The target is the PTS system fructose IIA component from Pseudomonadota.

Target sequence: MEKLPKGIILAAHKPIASAMLKAATQIMGPIDHCAAADIDSDAKESDQFEHLKKVWDSVQTEEMIILLDIEGATPCNVLKKYTSGKRCMLVSPLSFPLFFKMLTYRSLSFEELRAKAQEIRPVICIPGECTSENH

Starting minibinder: SLEELRRKALEASDEEVEEELQEFLSKIASKAKKLKEILEELGDKEGAEEVLELAAEKMQAVTSIYTAIYKIRRKEIIEFFEELEKQQ

Computed backbone of the complex, before any changes:
Amino acid sequence: MEKLPKGIILAAHKPIASAMLKAATQIMGPIDHCAAADIDSDAKESDQFEHLKKVWDSVQTEEMIILLDIEGATPCNVLKKYTSGKRCMLVSPLSFPLFFKMLTYRSLSFEELRAKAQEIRPVICIPGECTSENH
Amino acid sequence: SLEELRRKALEASDEEVEEELQEFLSKIASKAKKLKEILEELGDKEGAEEVLELAAEKMQAVTSIYTAIYKIRRKEIIEFFEELEKQQ
Repeated sequence: MEKLPKGIILAAHKPIASAMLKAATQIMGPIDHCAAADIDSDAKESDQFEHLKKVWDSVQTEEMIILLDIEGATPCNVLKKYTSGKRCMLVSPLSFPLFFKMLTYRSLSFEELRAKAQEIRPVICIPGECTSENH
Repeated sequence: SLEELRRKALEASDEEVEEELQEFLSKIASKAKKLKEILEELGDKEGAEEVLELAAEKMQAVTSIYTAIYKIRRKEIIEFFEELEKQQ
């Protein structure tokens, strides 16, 4: 066993993230190091952050892939507070094709994962490693 | 139709919408699992991967419809329909 795979968090409007994880689990069986955060847009922002923190803490891997479908925010702006001290790649918008591709390839480096994800044309952000150049 | 989708979004309870989403996703996932397992038993790894890709696309289409329903209920009705018309 060479290396633990990266953790994966799905974040979307309630109940989308948990529904997606449940369906994937039905196809693939239990999925290690993967959790769903269902965001209740009617809840106070502090309650939303508390929920995200619980989900984040439930996945104890050193590196994380975070798949987002949160309206009105760039990936980095949403999770800026959680990216210090832990390596993350944030990708939006969340979709089943994106989720399955990340599950398949999550043992690869973030650079390699970015290339895999770009086949689906998402927005990708790696906090602290992002550049201002487009390419 | 968009009018029927809009009416359903305003009338169905949150629990009814969640149950429908789960039912549609579960049906797709169940079929995909069975086909994937058969193809794996036959040694057809490429076919098994194609089944997963197709299932992901189908489940995403269902999920996108339900995401749109939730947006309509939460305040983005006009933006949702404008986005949907663009995709046609």

Every structure and outcome here comes from computation, and only experiments could confirm them.

We begin with Q22M+K71S. Gln22, on the binder's first helix, grazes target Ala19 and Lys22, while Lys71, on its second, just reaches target Glu71. The variant ranks worse than the starting design, which remains our incumbent. Met22 settles against Ala19 and Lys22, and Ser71 finds no lasting partner. Binder Tyr66 picks up target Pro15 and Ile16, but binder Leu21 leaves Ala19 and Tyr70 leaves Pro15, losses that may outweigh the gains.

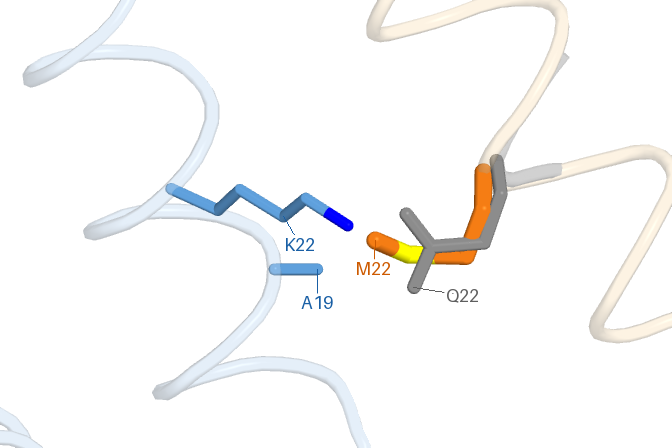
Q22M beside target Ala19 and Lys22, with the old binder overlaid on the new pose, the old side chain gray, the new one orange and target residues blue. Dashes in these pictures mark polar contacts in a single prediction; the description keeps to bonds found in a majority of the models.

Next is V17I+Y70N. Val17, on the first helix, has no stable contact, whereas Tyr70, on the second, rests on target Pro15 and Ile16. The calculation favors this variant, and both substitutions carry forward. Neither new residue holds a contact, but the binder shifts and its Met59 reaches target Ala23. Removing the bulky ring may let the helices seat better, though we cannot separate the two substitutions.

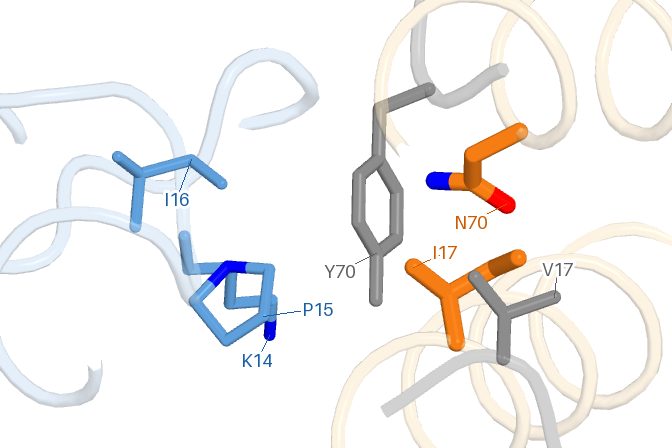
Y70N and V17I with target Lys14, Pro15 and Ile16.

Now consider E18Q+Q22F+A56R. On the first helix, Glu18 touches target Pro15 and Gln22 touches Ala19; on the second, Ala56 nestles against target Phe96, Pro97 and Phe100. This ranks worse. Gln18 adds a hydrogen bond to target Ser18 and Phe22 moves onto Lys22, Ala23 and Gln26, but Arg56 loses Phe96. A long, charged side chain probably suits that nonpolar patch poorly.

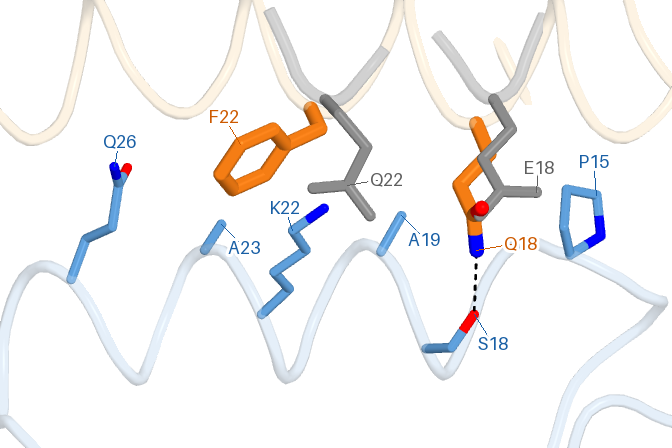
Q22F and E18Q with target Pro15, Ser18, Ala19, Lys22, Ala23 and Gln26.

S30T+A56L enlarges first-helix Ser30, which skims target Gln26, and the same alanine beside Phe96, Pro97 and Phe100. The pair is disfavored. Thr30 remains marginal and Leu56 keeps alanine's partners, but binder Ser26 loses its backbone hydrogen bond to Gln26, and binder Leu52 leaves target Met28. Even nonpolar bulk at 56 may push neighboring residues out of place.

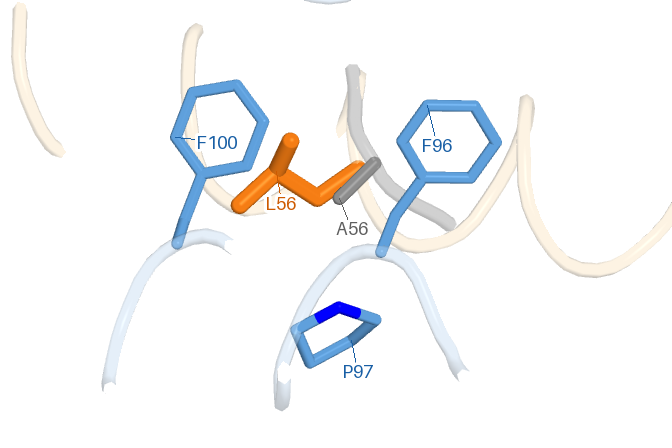
A56L with target Phe96, Pro97 and Phe100.

In L25A+L52V+E57K, first-helix Leu25 starts against target Ala19 and Phe96. On the second helix, Leu52 covers target Ile27, Met28 and Phe100, and Glu57 brushes Pro97. The variant ranks far worse. It cannot be placed reliably on the target, so we have no new contacts to read. Shortening both leucines plausibly removes too much of the hydrophobic surface that seats the binder.

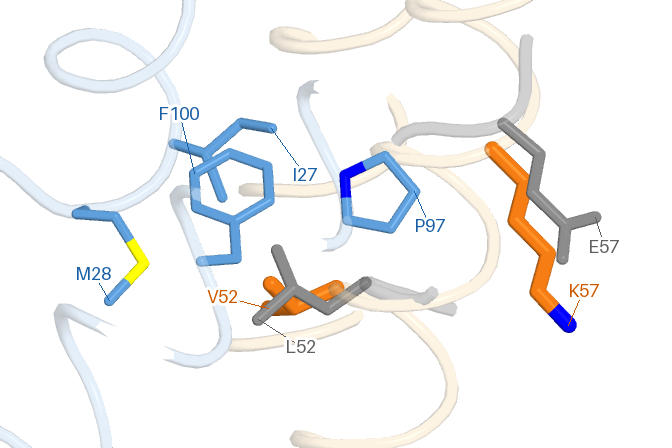
L52V and E57K with target Ile27, Met28, Pro97 and Phe100.

Take K33A+Q60F. Lys33, on the first helix, lies against target Ile27. Gln60, on the second, touches target Ser95 and Pro97 and hydrogen-bonds to the backbone of Phe96. The calculation strongly disfavors the pair. Ala33 only skims Gln26 and Ile27, and Phe60 retains just Ser95. A phenyl ring cannot replace the amide's hydrogen bond, which is a likely cost, although trimming the lysine may also matter.

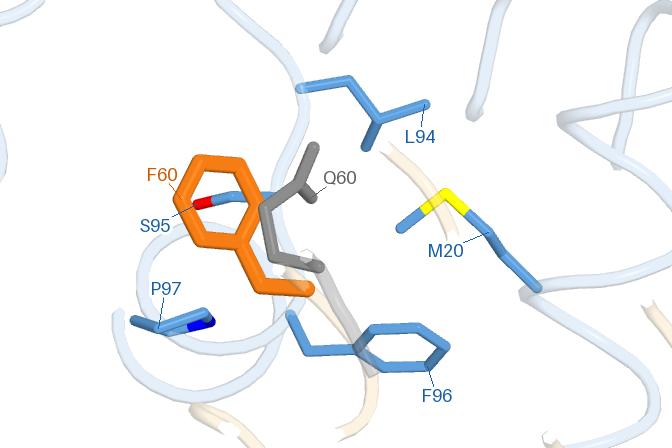
Q60F with target Met20, Leu94, Ser95, Phe96 and Pro97.

Q22F+K33M+E57N changes the binder residues that touch target Ala19, Ile27 and, faintly, Pro97. It falls far below the incumbent in rank. Met33 and Asn57 keep their predecessors' contacts, while Phe22 trades Ala19 for Lys22 and Ala23. The binder shifts, its Leu25 leaves Ala19, and its Ser26 loses the backbone hydrogen bond to target Gln26. Both losses also accompany the earlier Phe22 variant, suggesting that the ring displaces the first helix.

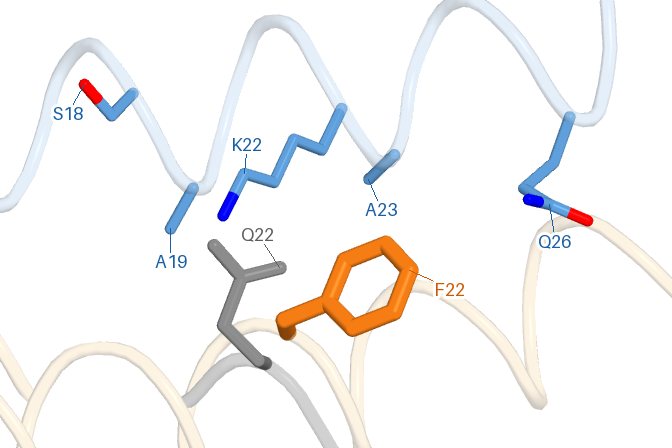
Q22F with target Ser18, Ala19, Lys22, Ala23 and Gln26.

With L25F+E57K, we put a ring where binder Leu25 meets target Ala19 and Phe96, and reverse the charge at the edge of target Pro97. The result is a worse ranking. Both positions keep their partners, but binder Met59 loses target Phe100. Perhaps the larger residue at 25 crowds the shared packing; an effect of the charge reversal remains possible.

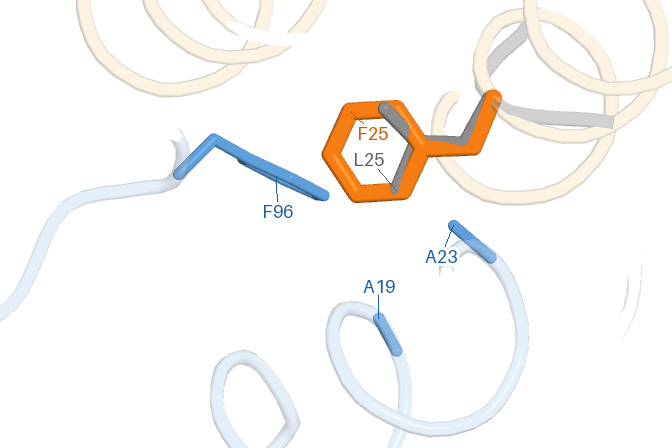
L25F with target Ala19, Ala23 and Phe96.

E57D+R74F alters the second helix, where Glu57 grazes target Pro97 and Arg74 forms a salt bridge with target Asp42. The calculation disfavors it. Asp57 stays peripheral, Phe74 has no persistent contact, and the binder moves. The simplest reading is that a useful charge pair is lost and the ring supplies nothing in return.

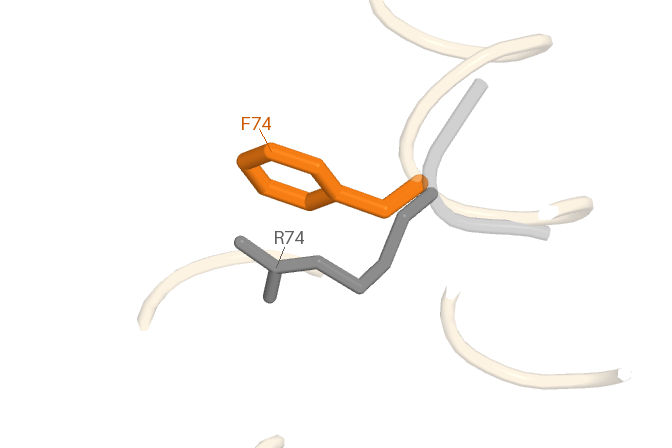
R74F, with the old binder overlaid on the new pose and no target residue near enough to draw.

We turn to E18M+Q22M+M59L. Binder Glu18 and Gln22 touch target Pro15 and Ala19, respectively, and second-helix Met59 spans target Ala23, Ile27, Phe96 and Phe100. This variant ranks better and becomes the incumbent. Met18 covers Pro15, Ser18 and Ala19, Met22 covers Ala19 and Lys22, and Leu59 keeps the phenylalanines. Binder Arg6 gains a salt bridge with target Asp42, which binder Leu10 also touches, and binder Asp14 exchanges its proximity to that like charge for contact with target Lys14. Binder Leu25 and Thr63 lose target Phe96 and Ile16, respectively.

Flexible nonpolar side chains along the target helix, together with better charge pairing, may explain the gain. But Q22M also appears in our disfavored first variant, so credit belongs to the combination.

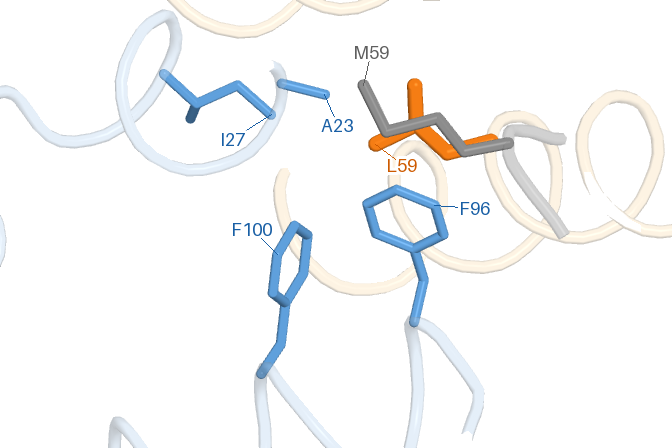
M59L with target Ala23, Ile27, Phe96 and Phe100.

From there comes L25I+L52E+L59V. Binder Leu25 now sits on target Ala19 and Ala23, Leu52 on Met28 and Phe100, and Leu59 on Phe96 and Phe100. The variant is heavily disfavored, and no dependable arrangement of the complex emerges. Glutamate brings charge to a hydrophobic surface, while isoleucine and valine branch near the backbone and suit helices less well than leucine. Any of these could contribute.

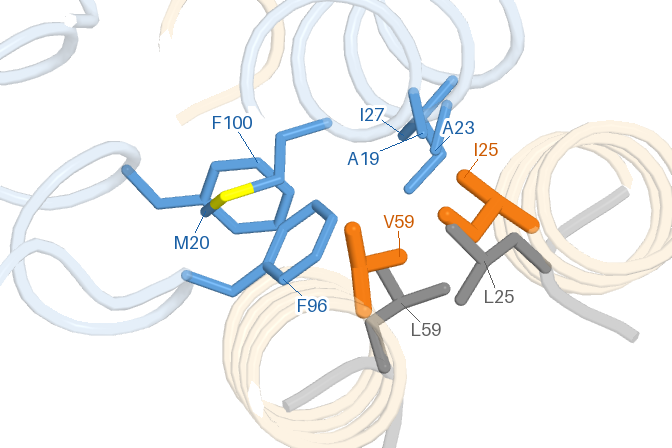
L25I and L59V overlaid on the earlier design's pose, with target Ala19, Met20, Ala23, Ile27, Phe96 and Phe100.

L25Y+S26H changes neighbors on the first helix: the leucine over target Ala19 and Ala23, and the serine that hydrogen-bonds to target Gln26. It ranks far worse. Yet Tyr25 keeps both alanines and adds target Phe96, and His26 still bonds to Gln26. Binder Gln60 does lose its packing against Phe96, so crowding is possible, but the contacts hardly explain so large a drop.

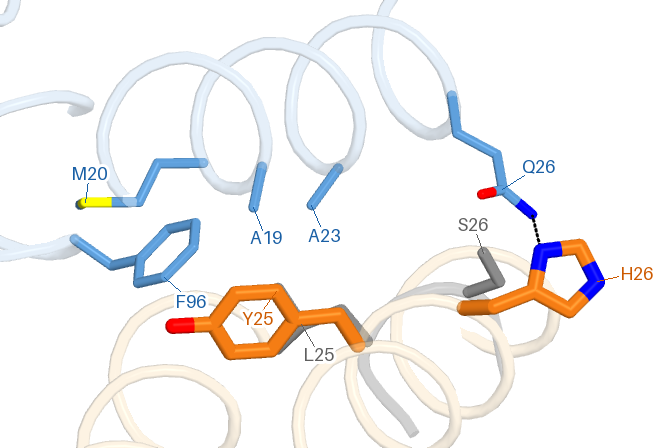
L25Y and S26H with target Ala19, Met20, Ala23, Gln26 and Phe96.

D14S+E49D+A56G shortens three side chains. First-helix Asp14 touches target Lys14, second-helix Glu49 has no regular partner, and Ala56 faces target Phe96, Pro97 and Phe100. The ranking is essentially unchanged, and the incumbent stays. Ser14 reaches both Lys14 and Pro15, Asp49 remains unengaged, and Gly56 only brushes its patch, while binder Met22 adds target Ala23. Gains and losses may simply cancel.

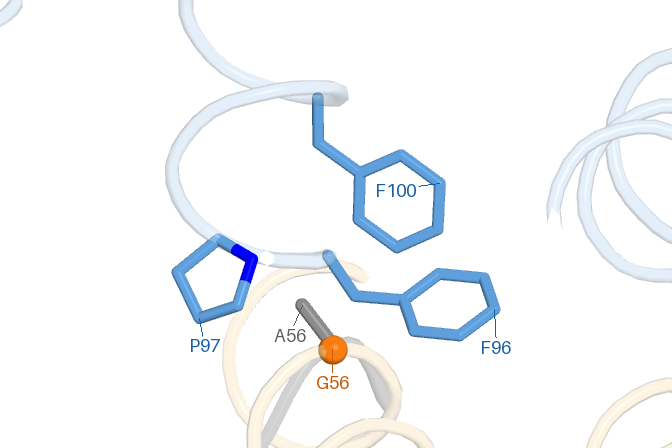
A56G with target Phe96, Pro97 and Phe100.

In D14I+L21Y+Q60F, first-helix Asp14 and Leu21 start on target Lys14 and Ala19. Binder Gln60 lies along target Ser95, Phe96 and Pro97, bonded to the Phe96 backbone. The calculation ranks this far worse and gives no trustworthy placement. As with the earlier Phe60 variant, losing the amide is a reasonable suspect, though the other substitutions could share the blame.

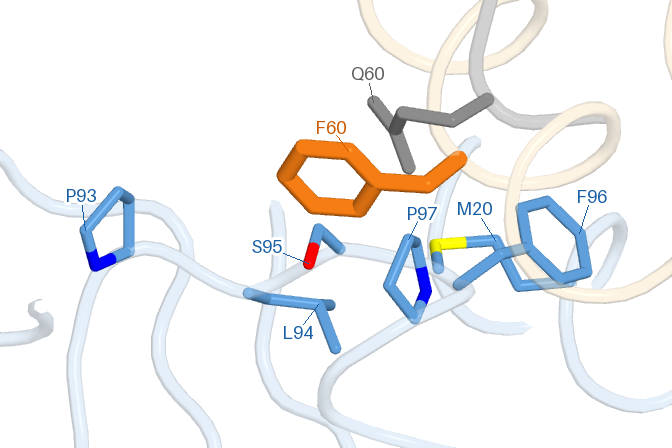
Q60F overlaid on the earlier design's pose, with target Met20 and Pro93 through Pro97.

L25F+Q60N enlarges the binder leucine on target Ala19 and Ala23 and shortens the glutamine bonded to target Phe96. This combination is strongly disfavored. Phe25 adds Phe96, and Asn60 preserves glutamine's contacts, hydrogen bond included. Farther away, binder Arg6 and Leu10 release target Asp42, and binder Arg74 loses its salt bridge, which in the incumbent is with target Asp40. Accommodating a larger ring and a shorter amide may pull the binder from that acidic loop.

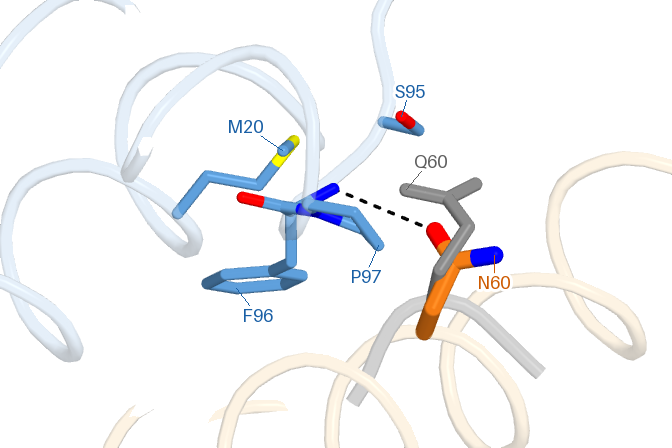
Q60N with target Met20, Ser95, Phe96 and Pro97.

L52Y+Q60R replaces the binder leucine against target Met28 and Phe100, and the glutamine along target Ser95, Phe96 and Pro97. It ranks much worse, leaving the binder's position uncertain. Both replacements are larger and one is charged, so they may not fit where the second helix approaches the target.

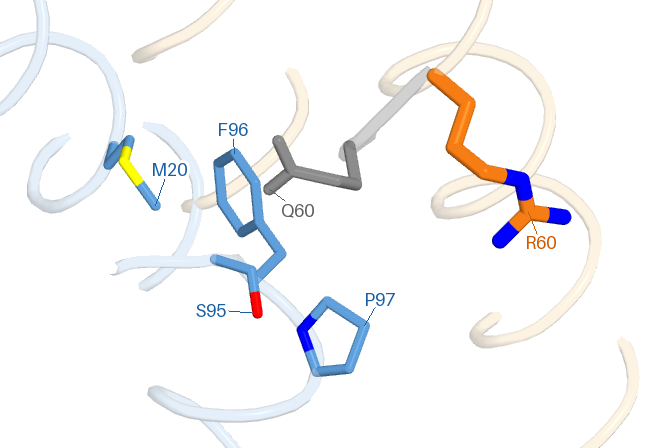
Q60R overlaid on the earlier design's pose, with target Met20, Ser95, Phe96 and Pro97.

The best design overall therefore carries V17I+E18M+Q22M+M59L+Y70N. It ranks better than the start, and its interface is predicted with confidence.

Final sequence: SLEELRRKALEASDEEIMEELMEFLSKIASKAKKLKEILEELGDKEGAEEVLELAAEKLQAVTSIYTAINKIRRKEIIEFFEELEKQQ

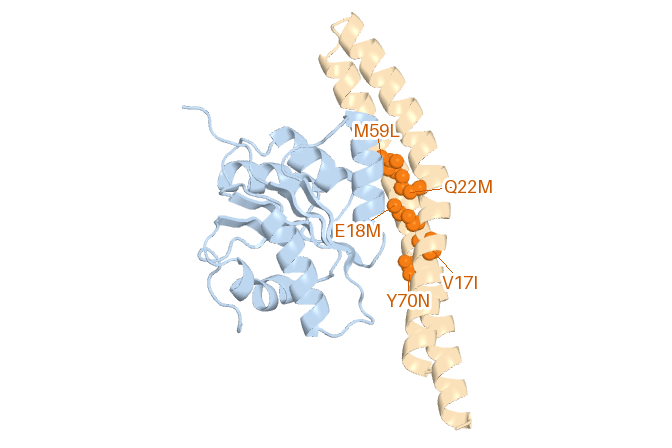
The final complex, with the target pale blue, the binder pale orange and side chains that differ from the start as orange spheres.

So what does this target want? The predictions favor moderately sized nonpolar side chains across its hydrophobic face. On the binder's first helix, that means Met18, Leu21, Met22 and Leu25 along the target stretch from Pro15 to Ala23. On the second, it means Leu52 and Leu59 around a small Ala56, together covering target Met28, Phe96, Pro97 and Phe100.

Around that core, the favored design has hydrogen bonds from binder Gln60 to the target's Phe96 backbone, Ser26 to Gln26, and Asn70 to the Lys14 backbone. Binder Arg6 and Arg74 pair with target Asp42 and Asp40.

The predictions argue against aromatic rings at binder positions 22 and 25, bulk at 56, and replacing Leu25, Leu52, Gln60 or Arg74. Each of those lessons rests on combined substitutions, but together they suggest that an added contact counts for little in the calculation if it disturbs the fit elsewhere.